Client: My target is an acyl carrier protein from Streptomycetaceae: MVDTTDILNTVVAIVEEVLGVAPAEVSAETSFTDDLDVDSLAMVEITVAVEDRFELTIPDDRTAGLRTVGDVVDYLADHRRP

My starting antibody Fv is: VH: QVQLQQSGAELVKPGASVKLSCKASGYTFTNYRINWVRQRPEQGLEWIGWINPSTGKTQYNEKFKGKATLTTDTSSSTAYMQLSRLTSEDSAVYFCARGWYSGLIDYWGQGTLVTVSA VL: DIVMTQSPATLSVTPGDRVSLSCRASQSVGFRVHWYQQKSHESPRLLIKYADTLESGIPSRFSGSGSGSDFTLSINSVEPEDVGVYYCQNTLGLPPTFGAGTKLELK

In silico complex, binder last:
Amino acid sequence: MVDTTDILNTVVAIVEEVLGVAPAEVSAETSFTDDLDVDSLAMVEITVAVEDRFELTIPDDRTAGLRTVGDVVDYLADHRRP
Amino acid sequence: QVQLQQSGAELVKPGASVKLSCKASGYTFTNYRINWVRQRPEQGLEWIGWINPSTGKTQYNEKFKGKATLTTDTSSSTAYMQLSRLTSEDSAVYFCARGWYSGLIDYWGQGTLVTVSA
Amino acid sequence: DIVMTQSPATLSVTPGDRVSLSCRASQSVGFRVHWYQQKSHESPRLLIKYADTLESGIPSRFSGSGSGSDFTLSINSVEPEDVGVYYCQNTLGLPPTFGAGTKLELK
């Protein structure tokens, strides 16, 4: 069973890679729009990369409620199949 | 199994401080936040704040800034909340609760009754 | 703060009844609503997470629905042990906030 720390590290790495931001500027509390000023294209890129890495699909009606990196991590931890 | 064991009831005078404890077991303490929630009679549930044991980072409800201080001791898997300058309005049951990053709470401690009486 | 308004305040039921408890948010909270049950002299217990997802170990007679600002907790056949207070909570806003609760009691 993978704990949320491993998922967090993976999501942080994806966000840093897609956005080209320096390490340690992204944490579970980081908001995509408020802190990183992510536009709709970058958000799609992040979402697709997450879906590919974790081999799942995040329904469109759920993505609007995932405002922070931690929100994404918790969604993945709850919806991931062993 | 996940357990959050809280310290015993407190009877204190106005103006005093109290430090409540919450000992976690059955999971990796540093992987989850610890939330604190107040329940007063007729007032329902009020979120006080959380602490992330792995980083020491906290977030407080503005209503409780200056009233509550959250800390942890990772070596003993214990979270603490200090309540200062107590008044009769602080009389309540205080819960610690395991939280996810999104704010979801999945396990609650048994609660600690704090009674502030002149 | 986002206000979570629960209705009714008290619901008197007979075992076997189908019941619905309402929770309304003062602004959209998406799917970020969770339901807790608190029995007399106990701590709250998570029932439903993310509006519609049943927590592991919770009886299947409980269900949740809704999104945005209107949410419902349903019990399809109330049992005597379901007596207690039910709280909804939003976790989209800061602070996360709870409704005032709906007390479920037997007639």

How does it sit?

Consultant: The structures and binding outcomes here are computed, not measured. Numbering is sequential along each chain, and residues without VH or VL are the target's.

In CDR-H3, VH Trp100, Tyr101 and Ser102 gather around helical Asp74. VH Arg33 and Lys57 form salt bridges with loop residue Glu29. VL Phe31 lies against Arg62, Gly65 and Leu66, while VL Arg32, Lys49 and Asp52 pair with Asp71, Asp78 and Arg62, respectively.

Client: Is VL Y50S expected to keep, gain or lose binding?

Consultant: Likely to gain. In CDR-L2, the tyrosine only grazes Arg62, Asp74 and Asp78, and serine just brushes Arg62. Perhaps the ring fits awkwardly among these charges. This mutant becomes the baseline.

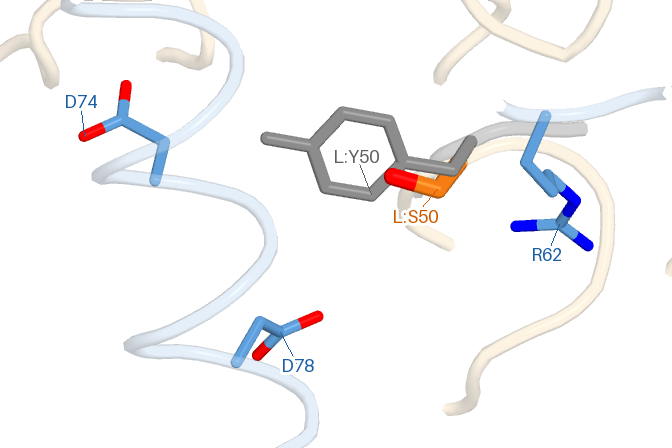
VL Y50S near Arg62, Asp74 and Asp78, with the old side chain gray, the new orange and target residues blue. These views use one predicted model apiece and draw its polar contacts as dashes; the text goes by what most predictions agree on, which may be fewer bonds.

Client: Would VL G30L bind better or worse than the baseline?

Consultant: Better, by prediction. The CDR-L1 glycine has no lasting contact, whereas leucine rests against helical Ala64, probably burying some nonpolar surface. It carries forward.

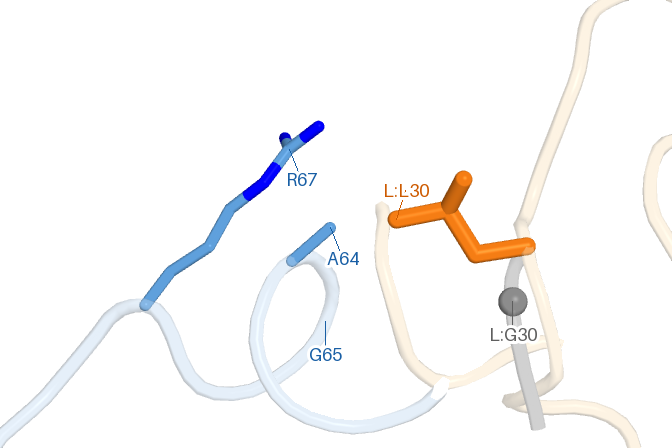
VL G30L near Ala64, Gly65 and Arg67.

Client: Give me a call on VH R33Y with VH S54A: keep, cut or indifferent?

Consultant: Cut; predicted binding worsens sharply. VH Arg33, in CDR-H1, gives up its Glu29 salt bridge, while VH Ser54, in CDR-H2, has no regular contact to lose. The mutant cannot be placed reliably, and neither substitution can be blamed alone.

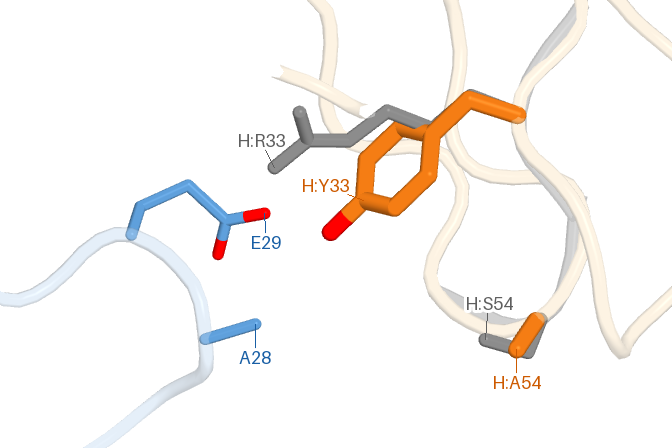
VH R33Y and S54A overlaid on the baseline pose, near Ala28 and Glu29.

Client: Is the interaction likely to be reinforced by VH R33Y with VL S50Y?

Consultant: No, likely badly undermined, with no dependable pose. This removes the same salt bridge and restores the less favored VL tyrosine beside Arg62. Either or both could matter.

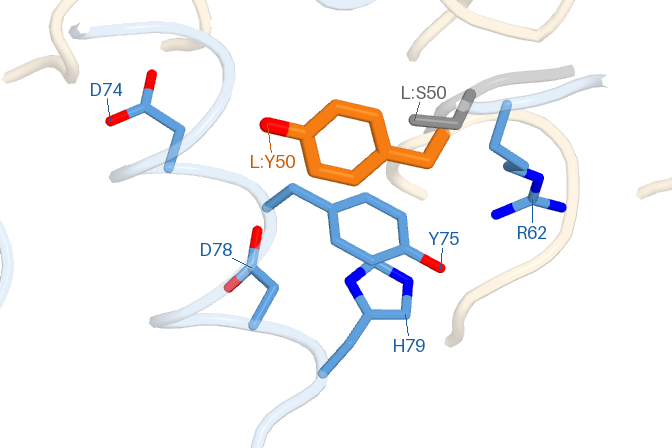
VL S50Y near Arg62, Asp74, Tyr75, Asp78 and His79.

Client: Tell me plainly whether VL F31W with VL P96L helps or harms.

Consultant: It helps, in the model. Tryptophan keeps phenylalanine's packing on Arg62 and Gly65, reaches Leu66, and hydrogen-bonds to the backbone of Asp61 and Arg62. Its larger ring and NH donor plausibly suit this exposed backbone. VL position 96, in CDR-L3, stays clear of the target either way, but the credit cannot be separated. Both join the baseline.

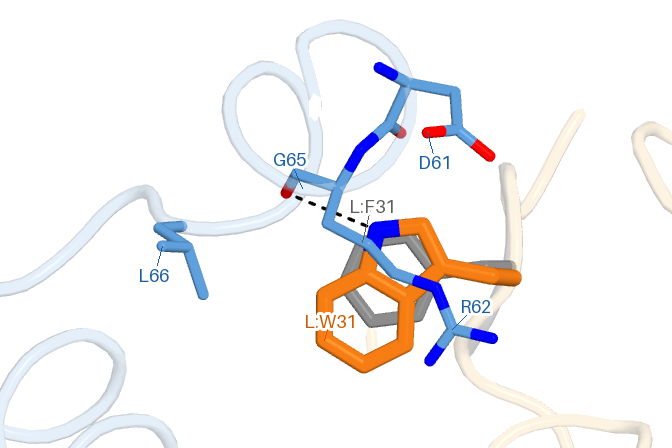
VL F31W near Asp61, Arg62, Gly65 and Leu66.

Client: Does VL S50N improve complementarity at the interface?

Consultant: No, predicted binding is about unchanged. A glancing contact with Arg62 becomes a hydrogen bond involving backbone, which may merely replace one to water. Serine stays.

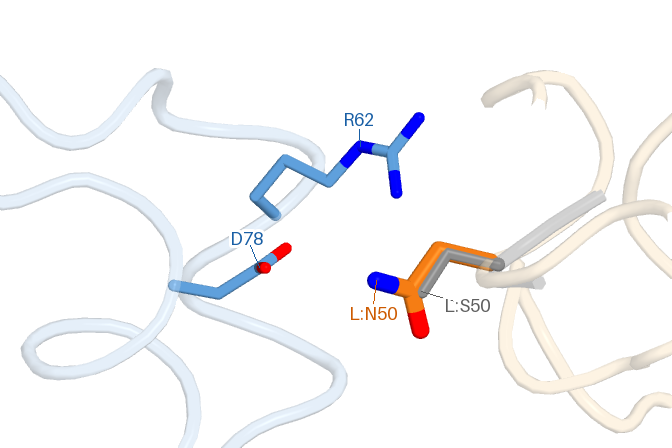
VL S50N near Arg62 and Asp78.

Client: Should VH R33S with VL K49V keep, gain or lose binding?

Consultant: Likely to lose a great deal. The salt bridges from VH Arg33 to Glu29 and framework VL Lys49 to Asp78 vanish, and neither shorter replacement holds a contact. Leaving both acids without these partners probably explains it, though the shares are unknown.

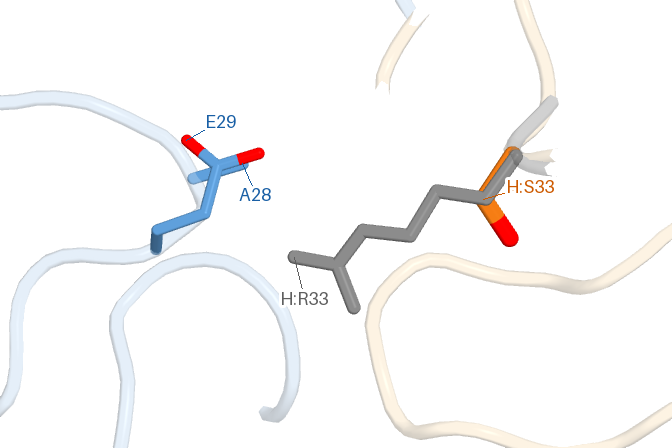
VH R33S near Ala28 and Glu29.

Client: Would VH Y101R bind better or worse?

Consultant: Far worse, the prediction says. Tyrosine nestles against Leu8, Ala28, Gly70, Val73 and Asp74. Arginine keeps the backbone-mediated hydrogen bond to Asp74 and adds one to Thr4, but packs only against Ala28 and Gly70. This largely nonpolar patch seems to prefer a ring to a flexible, charged chain.

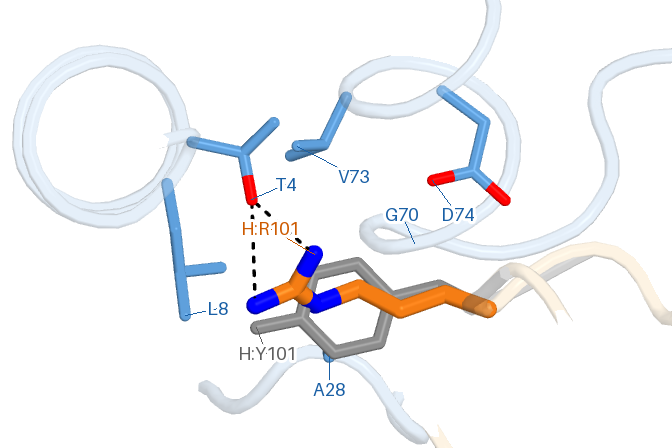
VH Y101R near Thr4, Leu8, Ala28, Gly70, Val73 and Asp74.

Client: Your call on VH Y101F with VL L92V?

Consultant: Cut; computed binding worsens. Phenylalanine retains most of tyrosine's contacts but misses Leu8. In CDR-L3, valine scarcely reaches Arg67, which leucine lies against. Both trims loosen the packing, so either may be responsible.

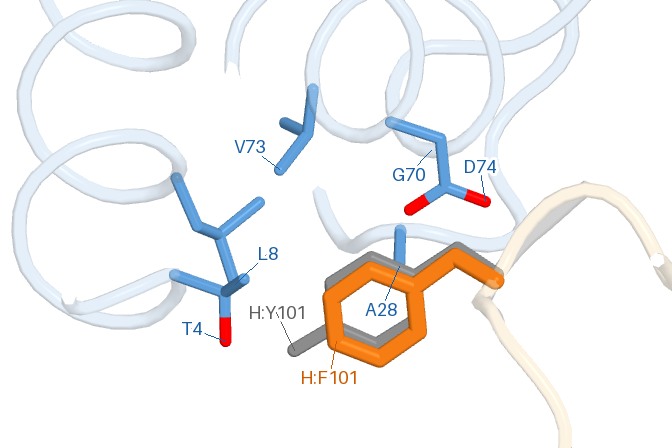
VH Y101F near Thr4, Leu8, Ala28, Gly70, Val73 and Asp74.

Client: Is VL S50R likely to reinforce the interaction?

Consultant: No, likely left as is. Where serine just brushes Arg62, arginine makes a backbone-mediated hydrogen bond to it, packs against Asp78 and His79, and forms a salt bridge with Asp78. Its positive charge also approaches Arg62, which may cancel those gains. Serine remains.

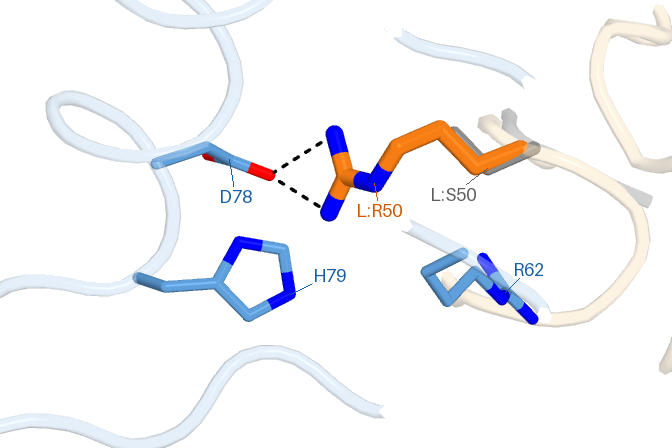
VL S50R near Arg62, Asp78 and His79.

Client: Does VH S102R with VL D52E help or harm?

Consultant: It harms predicted binding severely. VH Ser102 sits against Asp71 and Asp74, hydrogen-bonding to the latter, and VL Asp52 pairs with Arg62. The replacements have suitable charges but may be too long. With no trustworthy pose, that remains a guess.

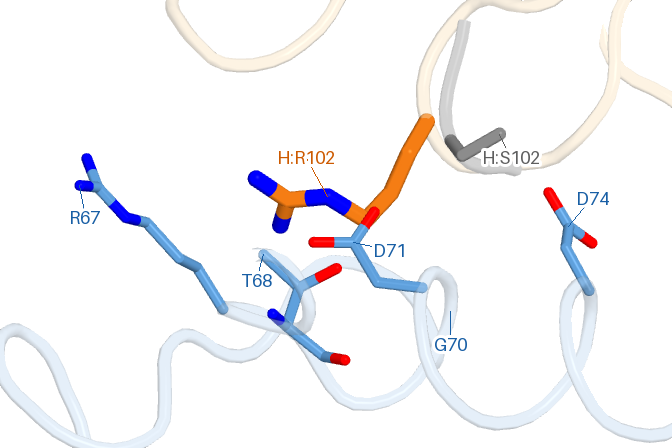
VH S102R overlaid on the baseline pose, near Arg67, Thr68, Gly70, Asp71 and Asp74.

Client: Does VH Y32L with VH R33Y improve complementarity?

Consultant: Yes, predicted binding improves, and both carry forward. VH Tyr33 replaces the salt bridge with packing and a hydrogen bond to Glu29. VH Leu32 skims Val2 and Thr4, where tyrosine had no stable contact, and VH Trp100 and Tyr101 now pack against Thr4.

So the earlier R33Y losses do not show that Glu29 needs arginine. Leucine may let the loops settle closer, but the baseline has also changed since then, and neither substitution is tried alone.

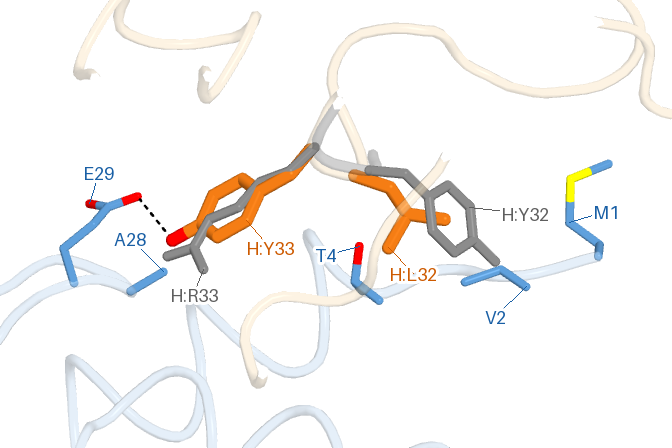
VH Y32L and R33Y near Met1, Val2, Thr4, Ala28 and Glu29.

Client: Is VH K57Y expected to keep, gain or lose binding?

Consultant: Likely to keep it. This CDR-H2 lysine now only packs against Glu29, and tyrosine does likewise, so the charge seems dispensable here. VH Tyr101 loses touch with Leu8 at no evident net cost. Lysine stays.

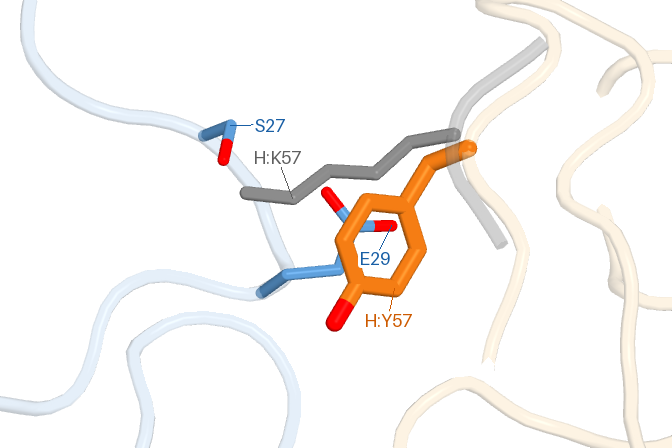
VH K57Y near Ser27 and Glu29.

Client: Would VH Y101I with VH S102P bind better or worse?

Consultant: Much worse, by prediction, with no convincing pose. Isoleucine lacks the ring that spreads from Thr4 to Asp74. Proline has neither serine's hydroxyl nor a backbone NH, so it probably disrupts hydrogen bonding to Asp74. Their effects cannot be disentangled.

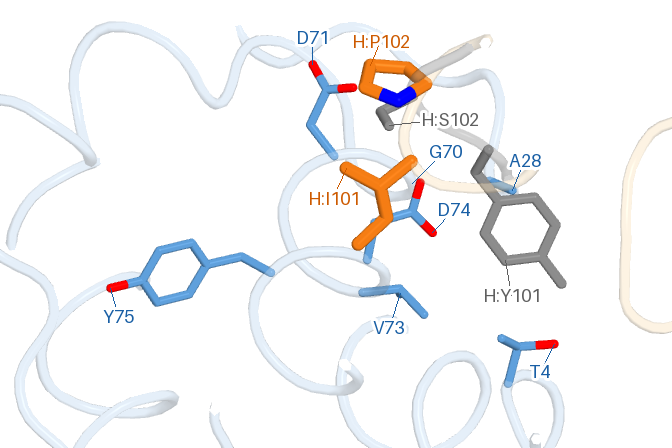
VH Y101I and S102P overlaid on the baseline pose, near Thr4, Ala28, Gly70, Asp71, Val73, Asp74 and Tyr75.

Client: And VH W100K with VH Y101K: keep, cut or indifferent?

Consultant: Cut; modelled binding falls steeply and the placement is uncertain. VH Trp100 covers Val2, Thr4, Asp74 and Ala77, next to the patch under VH Tyr101. Lysines might seem apt for an acidic target, but probably cannot replace these broad rings.

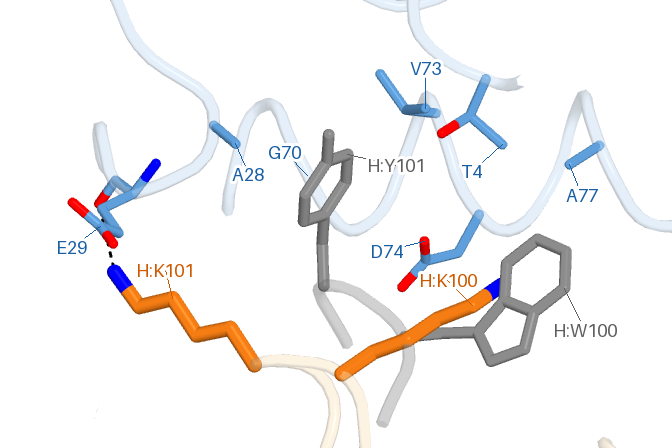
VH W100K and Y101K near Thr4, Ala28, Glu29, Gly70, Val73, Asp74 and Ala77.

Client: Which design comes out best overall?

Consultant: The one carrying VH Y32L and R33Y with VL G30L, F31W, Y50S and P96L. It is predicted to bind far better than the start, with a confidently modelled interface.

Its sequence is: VH: QVQLQQSGAELVKPGASVKLSCKASGYTFTNLYINWVRQRPEQGLEWIGWINPSTGKTQYNEKFKGKATLTTDTSSSTAYMQLSRLTSEDSAVYFCARGWYSGLIDYWGQGTLVTVSA VL: DIVMTQSPATLSVTPGDRVSLSCRASQSVLWRVHWYQQKSHESPRLLIKSADTLESGIPSRFSGSGSGSDFTLSINSVEPEDVGVYYCQNTLGLPLTFGAGTKLELK

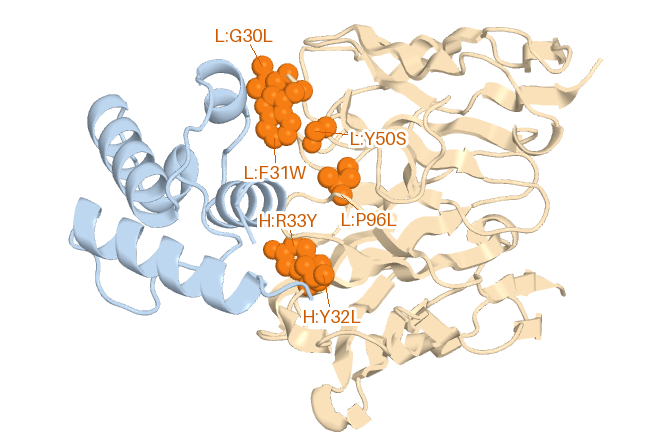
The final complex, with the target pale blue, the binder pale orange and side chains differing from the start as orange spheres.

Client: What does this target want from a binder?

Consultant: The predictions favor aromatic VH Trp100 and Tyr101 over the surface from Thr4 to Asp74 and Ala77, with small, polar VH Ser102 bonding to Asp74. At Glu29 they favor VH Tyr33 alongside VH Leu32. The final model also has VH Asn52 hydrogen-bonding to Glu29, and VH Asn31 to Val2, Thr4 and Thr5.

Around Arg62 to Arg67, they favor broad packing from VL Leu30, Trp31 and Leu92. VL Arg32, Lys49 and Asp52 retain their salt bridges, though none is tested alone. VL position 50 accepts serine, asparagine or arginine better than tyrosine, and VH position 57 takes lysine or tyrosine.

They argue against trading the CDR-H3 rings for positive charges and, less certainly because the substitutions are paired, against arginine or proline at VH position 102 or leaving Glu29 and Asp78 short of partners.